# Tuning a minibinder against an Enterococcus winged helix-turn-helix protein

A tryptophan in one of the target's loops is the landmark of this site, offering a broad aromatic surface near an arginine and a serine-rich helix. The target is a winged helix-turn-helix domain-containing protein from Enterococcus hulanensis, and the binder is an 89-residue minibinder. All structures and binding effects here are computed, and none has been tested experimentally.

Target sequence: PVHPKKNLTISSLPLSASEERLLTILYQHQTVVTSREDLCREMWRKPKTHSTMSQLSTLVSKLKRKLEEVGLNGEIIETSWGQGYRLSEQAYEQLYMEEH

Starting binder: SSKYKGYLVDQDLVDTTMEFILSEGGNKAVESVYQKIKNDGNISPDFKLAAKLVREVILEKGIKLDGLSKKEQAETSKRVWKYVEKKLQ

The binder's first helix initially runs along target Arg36, Ser57 and Trp81, while its fourth helix also meets the tryptophan. Each design is compared with the working design, meaning the best one so far. Mutations always refer to the binder.

## 1. Q11E and L13F

The predicted affinity of the Q11E/L13F variant comes out far ahead of the starting binder's. In the first helix, Leu13 reaches only target Ser57, whereas Phe13 covers Ser57, Thr58 and Ser61. Glu11 adds contact with target Trp81, which Gln11 lacks, despite sitting near the like charge of target Glu75. Broader coverage plausibly helps, though neither mutation can claim the credit alone. Both carry forward.

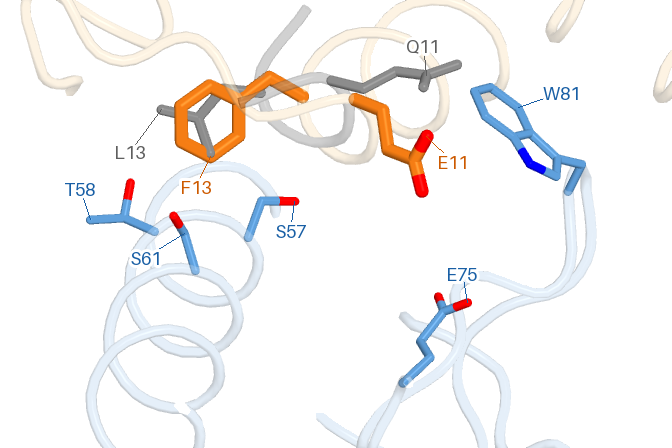
L13F and Q11E near target Ser57, Thr58, Ser61, Glu75 and Trp81, with old side chains gray, new ones orange and target residues blue. Here and below, any dashes link polar atoms that lie close in one sampled model; the text goes by what most predictions agree on, which may be fewer bonds.

## 2. D10N and F13L

Following D10N and F13L, the target is expected to be bound less well than by the working design. In the binder's loop, Asn10 loses the aspartate's hydrogen bond to target Ser61 and salt bridge to Lys64. Leu13 only grazes target Ser57. Either loss could matter, and neither mutation is kept.

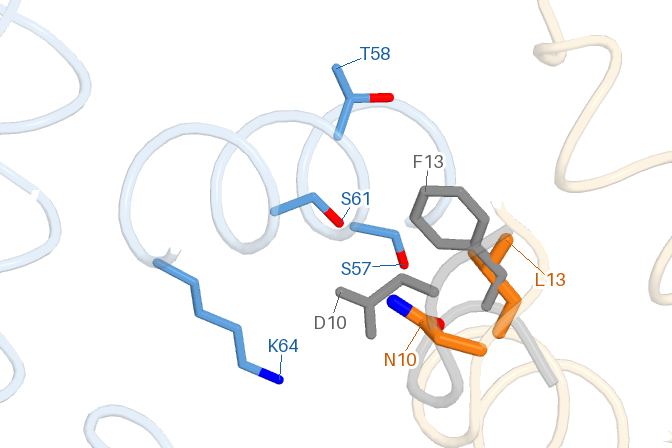
F13L and D10N beside target Ser57, Thr58, Ser61 and Lys64.

## 3. F13M

Carrying F13M, the binder forms a weaker predicted interaction. Methionine merely brushes target Ser57 and Ser61, and binder Asp10 loses its salt bridge to target Lys64. This single mutation suggests that a flexible hydrophobic chain covers the target helix less well than a broad, rigid ring. Phe13 stays.

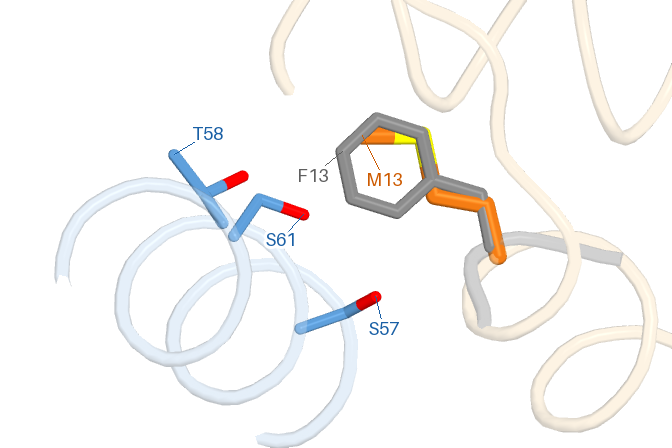
F13M against target Ser57, Thr58 and Ser61.

## 4. D15I and W81F

The D15I/W81F variant is predicted to perform about on par with the working design. In the first helix, Ile15 gives up the aspartate's salt bridge to target Arg36 and hydrogen bond to the Gly82 backbone, but still touches target Trp81. The binder's own Trp81, in its fourth helix, loses contact with that ring on becoming phenylalanine. New hydrogen bonds from binder Glu19 and Asp40 may compensate. Neither mutation is adopted.

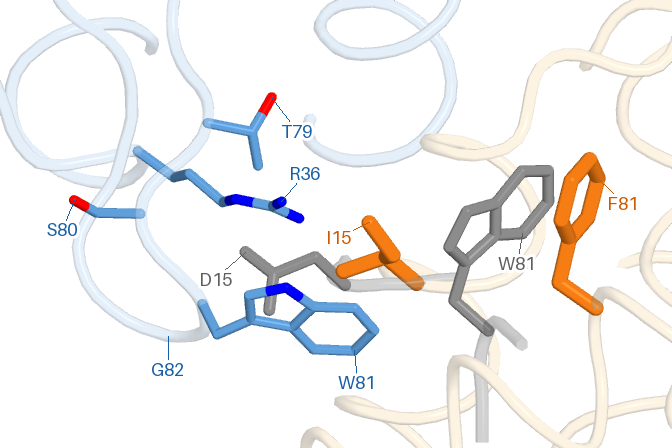
D15I and W81F around target Arg36, Thr79, Trp81 and Gly82.

## 5. D12W and D15V

With D12W and D15V, modeled binding is far weaker. The complex cannot be placed reliably, so the new contacts are unknown. In the working design, both aspartates pair with target Arg36, and binder Asp12 also hydrogen-bonds to target Ser57, Thr79 and Tyr85. A bulky tryptophan probably suits that polar spot poorly, although valine may contribute. Both are dropped.

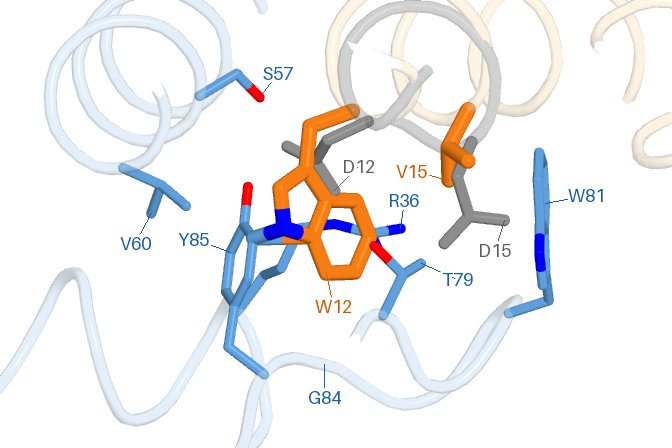
D12W and D15V near target Arg36, Ser57, Thr79, Trp81 and Tyr85.

## 6. E24R and I37A

For E24R with I37A, predicted affinity falls far behind. Arg24, in the first helix, loses the glutamate's hydrogen bond to target His50, while position 37 in the second helix only skims that histidine before and after. These small contact changes hardly explain the drop; trimming isoleucine might also loosen the binder's own fold. The working design stands.

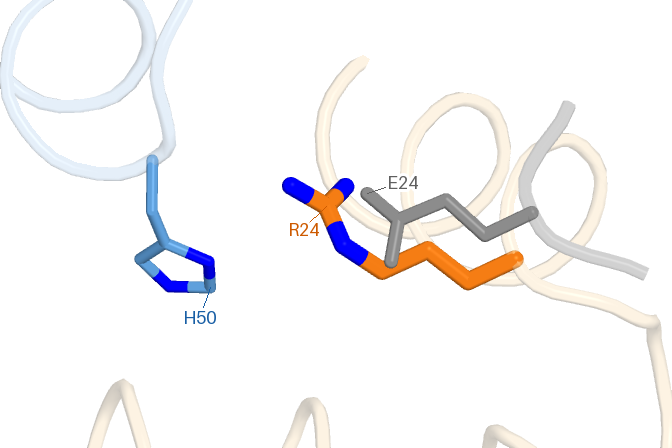
E24R beside target His50.

## 7. L8E and D10S

After L8E and D10S, the target should be bound better, according to the prediction. On a binder strand, Glu8 turns leucine's glancing contact with target Arg65 into a salt bridge. Ser10 surrenders the aspartate's contacts with target Ser61 and Lys64. Elsewhere, binder Asp40 replaces Glu24 as the hydrogen-bond partner of target His50. The new charge pair is a plausible benefit, but it is not isolated. Both mutations join the working design.

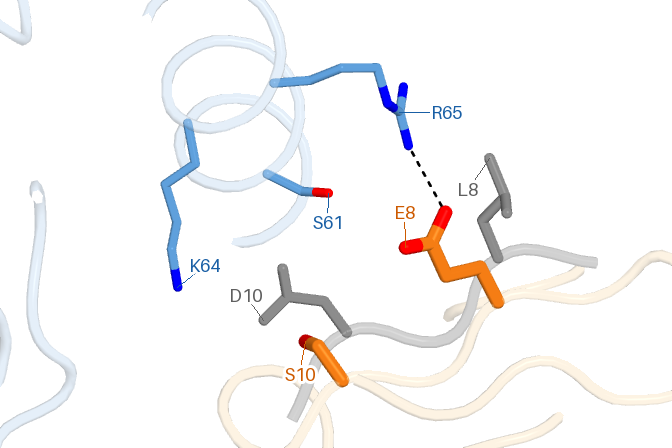
D10S and L8E near target Ser61, Lys64 and Arg65.

## 8. F13H and S77A

With F13H and S77A, the binder makes a much weaker modeled interaction. His13 keeps only a faint touch on target Ser57, and binder Thr16 loses its hydrogen bond to that serine. Ala77, in the fourth helix, meets target Trp81 just as serine does. The smaller, more polar ring at 13 is the likelier cause. Neither mutation is retained.

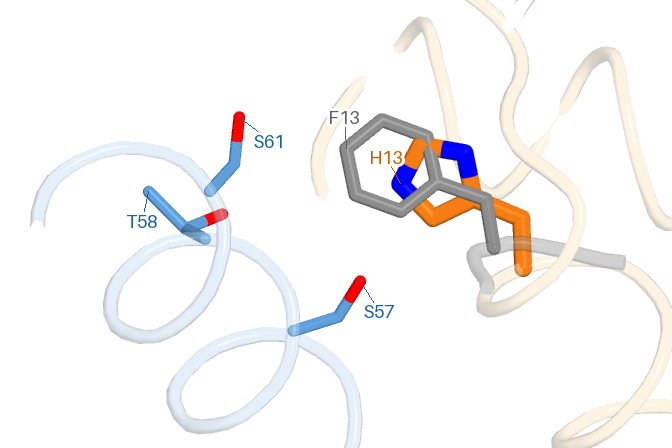
F13H against target Ser57, Thr58 and Ser61.

## 9. D12E and F47L

Against this target, D12E with F47L is predicted to do far worse. Glu12 keeps its charge but pairs with target Lys64 instead of Arg36, losing the hydrogen bonds to Ser57, Thr79 and Tyr85. In the third helix, Leu47 retains contact with target Ser54 but not Ser57. The longer acid seems to overshoot its partners, though both mutations may count. Both are discarded.

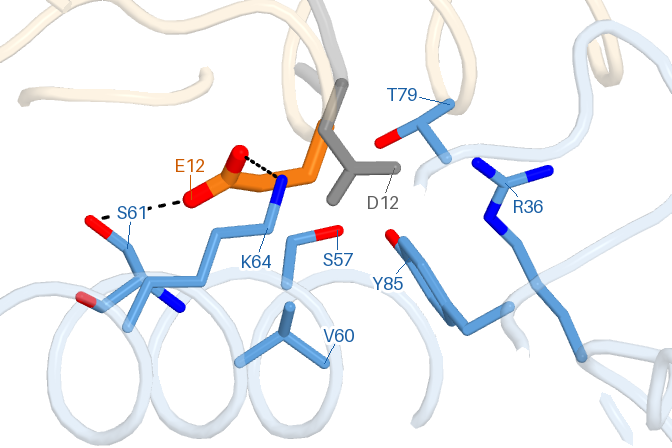
D12E among target Arg36, Ser57, Lys64, Thr79 and Tyr85.

## 10. D12E and A74F

The D12E/A74F variant binds far less strongly in the prediction. Glu12 again trades target Arg36 for Lys64, this time keeping the Thr79 hydrogen bond. Phe74, in the fourth helix, rests on target Trp81 as alanine does. A similar result with a different companion mutation suggests that side-chain length matters at 12. The working design is unchanged.

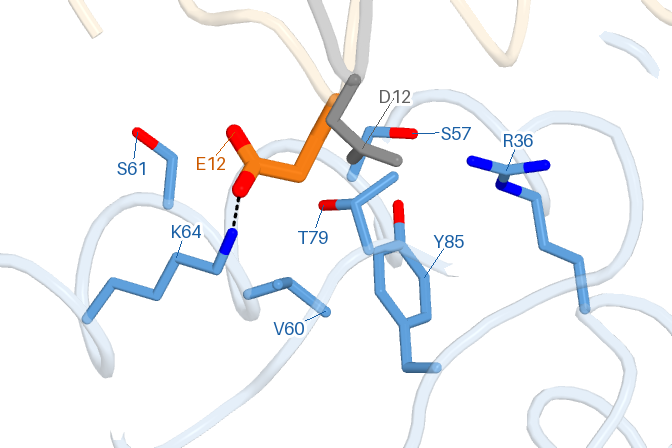
D12E near target Arg36, Val60, Lys64, Thr79 and Tyr85.

## 11. D12T and F47K

With D12T and F47K, computed affinity lands far below the working design's. Thr12 still hydrogen-bonds to target Tyr85 but loses the Arg36 salt bridge and the bonds to Ser57 and Thr79. Lys47 replaces the phenylalanine's ring contacts with hydrogen bonds to target Ser54 and Thr58. These evidently fail to offset the combined losses, so neither mutation stays.

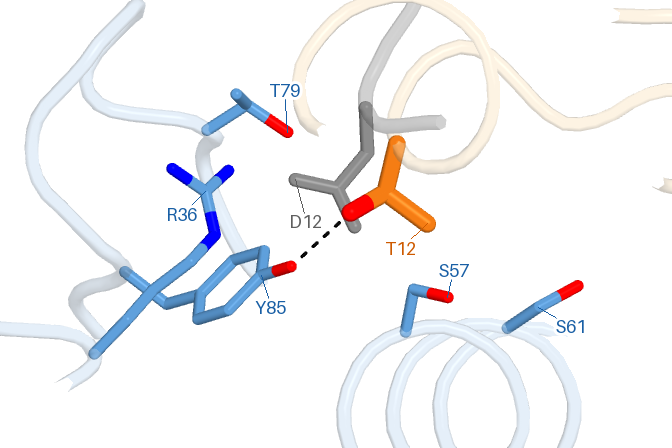
D12T beside target Arg36, Ser57, Thr79 and Tyr85.

## 12. E19Q and D40S

Following E19Q and D40S, the target is predicted to be held far more weakly. Glu19, in the first helix, bridges target Arg36 and Lys48; neutral glutamine offers only hydrogen bonds, to Arg36 and the Gly82 backbone. Ser40, in a loop, lets go of target His50. Binder Asp12 also loses target Arg36, so the disruption appears to spread. Both mutations are set aside.

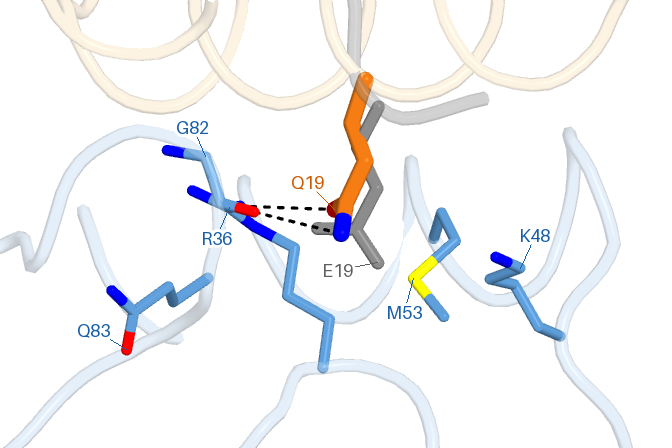
E19Q near target Arg36, Lys48, Met53 and Gly82.

## 13. E19D and S77K

Carrying E19D and S77K, the binder has a far weaker predicted interaction. No dependable bound arrangement emerges, leaving the cause uncertain. Aspartate may be too short to span target Arg36 and Lys48 as glutamate does, or lysine may crowd target Trp81 where the small serine sits. Neither is kept.

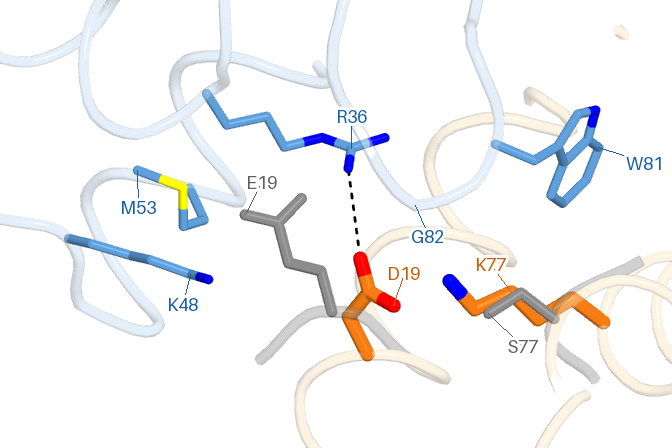
E19D and S77K around target Arg36, Lys48 and Trp81.

## 14. F20L

The F20L variant performs better than the working design in the model. Phe20, in the first helix, lies against target Thr49, His50 and Met53, and leucine keeps only His50 and Met53. A smaller hydrophobic side chain may fit more comfortably here, but the contacts alone do not explain the gain. Leu20 carries forward.

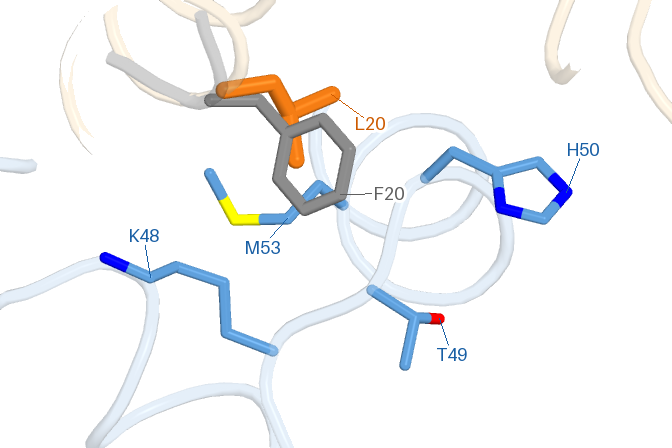
F20L beside target Lys48, Thr49, His50 and Met53.

## 15. K36N and S77A

With K36N and S77A, the variant is expected to bind about as strongly as the working design. In the second helix, Asn36 touches target His50 as lysine does, and Ala77 preserves the contact with target Trp81. This apparent tolerance of alanine also points toward His13 as the problem in design 8. Neither mutation is adopted.

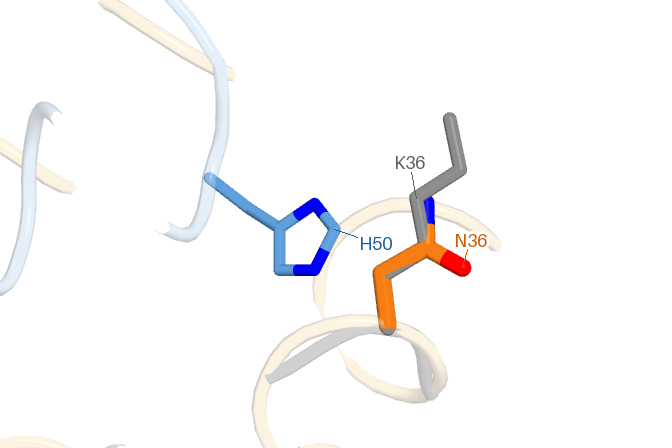
K36N next to target His50.

## 16. D15N

For D15N, the predicted affinity comes out behind. Asn15 only brushes target Arg36, losing the salt bridge, the Gly82 backbone bond and contact with Thr79 and Trp81. Charge may not be the whole story, since the Ile15 variant in design 4 holds level without it. Isoleucine keeps touching target Trp81, which may be the difference. Asp15 remains.

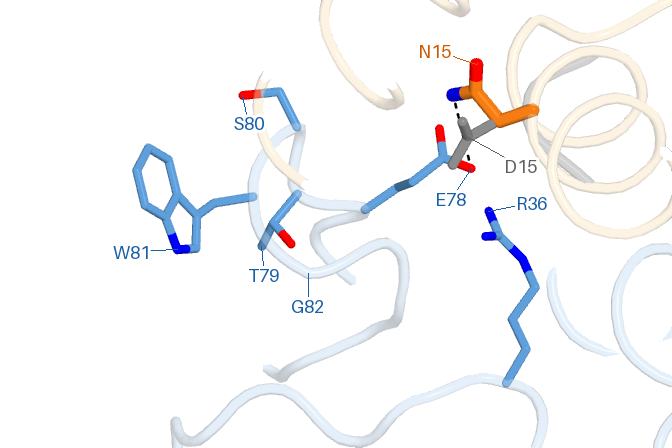
D15N near target Arg36, Thr79, Trp81 and Gly82.

## 17. E19Q and I37S

After E19Q and I37S, the model has the target bound far less well. Gln19 rests against target Gly82, without the salt bridges to Arg36 and Lys48. Ser37 gains a hydrogen bond to target His50, while binder Asp40 loses its own. The result echoes design 12, although losing isoleucine could also hurt, as suspected in design 6. Both are dropped.

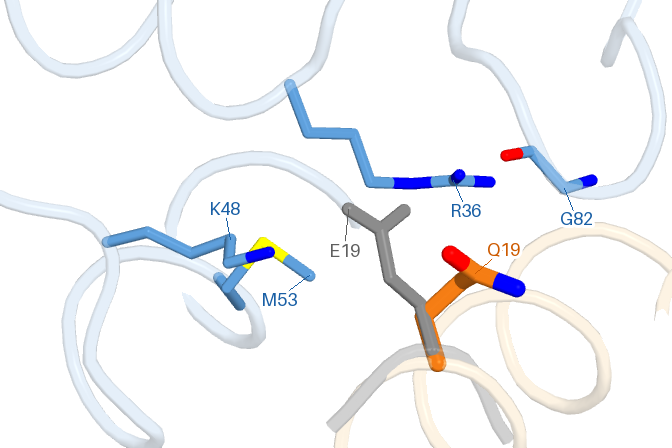
E19Q among target Arg36, Lys48, Met53 and Gly82.

## 18. D12N and E19G

With D12N and E19G, the computed interaction is weaker than the working design's. Neither position now forms a salt bridge, and Gly19 scarcely reaches target Lys48. However, Asn12 hydrogen-bonds to target Ser61, Tyr85 and the Ser57 backbone, and binder Ser23 picks up target Lys48. That may explain why the loss is milder than in other designs altering these positions. Neither mutation is kept.

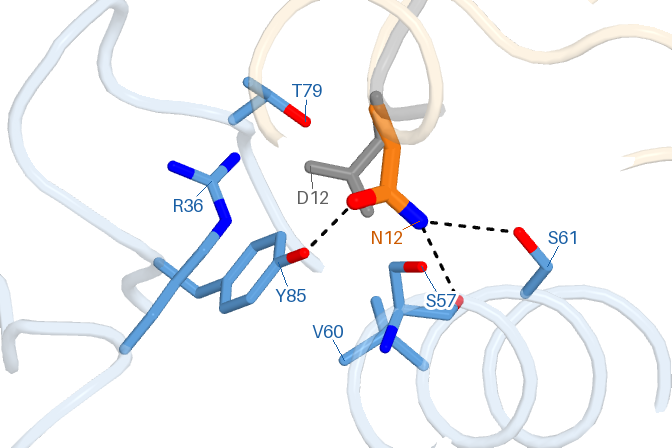
D12N beside target Arg36, Ser57, Ser61, Thr79 and Tyr85.

## 19. D40Y and K78Y

The D40Y/K78Y variant is predicted to perform far worse. Tyr40 still touches target His50 but hydrogen-bonds to Ser51 instead. Tyr78, in the fourth helix, meets target Trp81 as lysine does. Binder Asp12 loses its bond to target Thr79, and binder Phe47 leaves target Ser57, hinting that the added bulk shifts the fit. Both mutations are discarded.

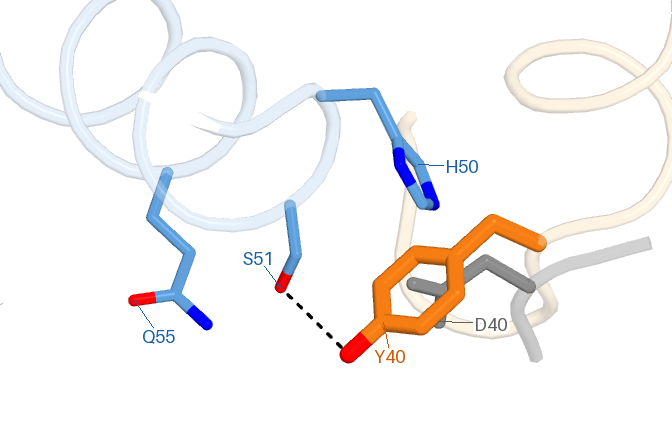
D40Y near target His50, Ser51 and Gln55.

## What this target wants from a binder

The best design overall is design 14, combining L8E, D10S, Q11E, L13F and F20L. It is predicted to bind far better than the starting binder, with a confidently modeled interface.

Final binder: SSKYKGYEVSEDFVDTTMELILSEGGNKAVESVYQKIKNDGNISPDFKLAAKLVREVILEKGIKLDGLSKKEQAETSKRVWKYVEKKLQ

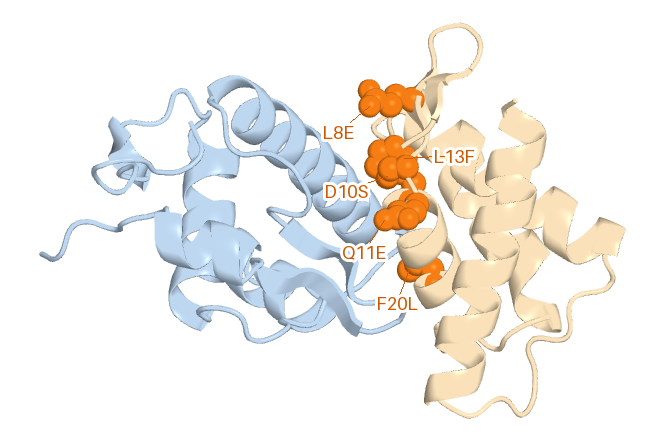
The final complex, with the target pale blue, the binder pale orange and side chains that differ from the start shown as orange spheres.

The predictions favor an acidic first helix facing target Arg36. On the binder, that means a short aspartate at 12, also bonding to target Ser57, Thr79 and Tyr85, and a glutamate at 19 that reaches target Lys48 too. Evidence for both comes from paired mutations. At 15, aspartate beats asparagine, while isoleucine appears tolerable.

They also favor phenylalanine at binder position 13, across target Ser57, Thr58 and Ser61, and leucine at 20, against target His50 and Met53. Around the edges, the preferred design sets Glu8 against target Arg65, Asp40 against target His50 and Phe47 against target Ser54 and Ser57, with its fourth helix beside target Trp81.

The changes to avoid, by these predictions, are lengthening or neutralizing binder Asp12, shortening or neutralizing Glu19, and replacing Phe13 with a smaller or more flexible side chain. Designs that shrink Ile37 or add bulk at 74, 77 or 78 also fare badly, though each carries a second mutation that could be responsible.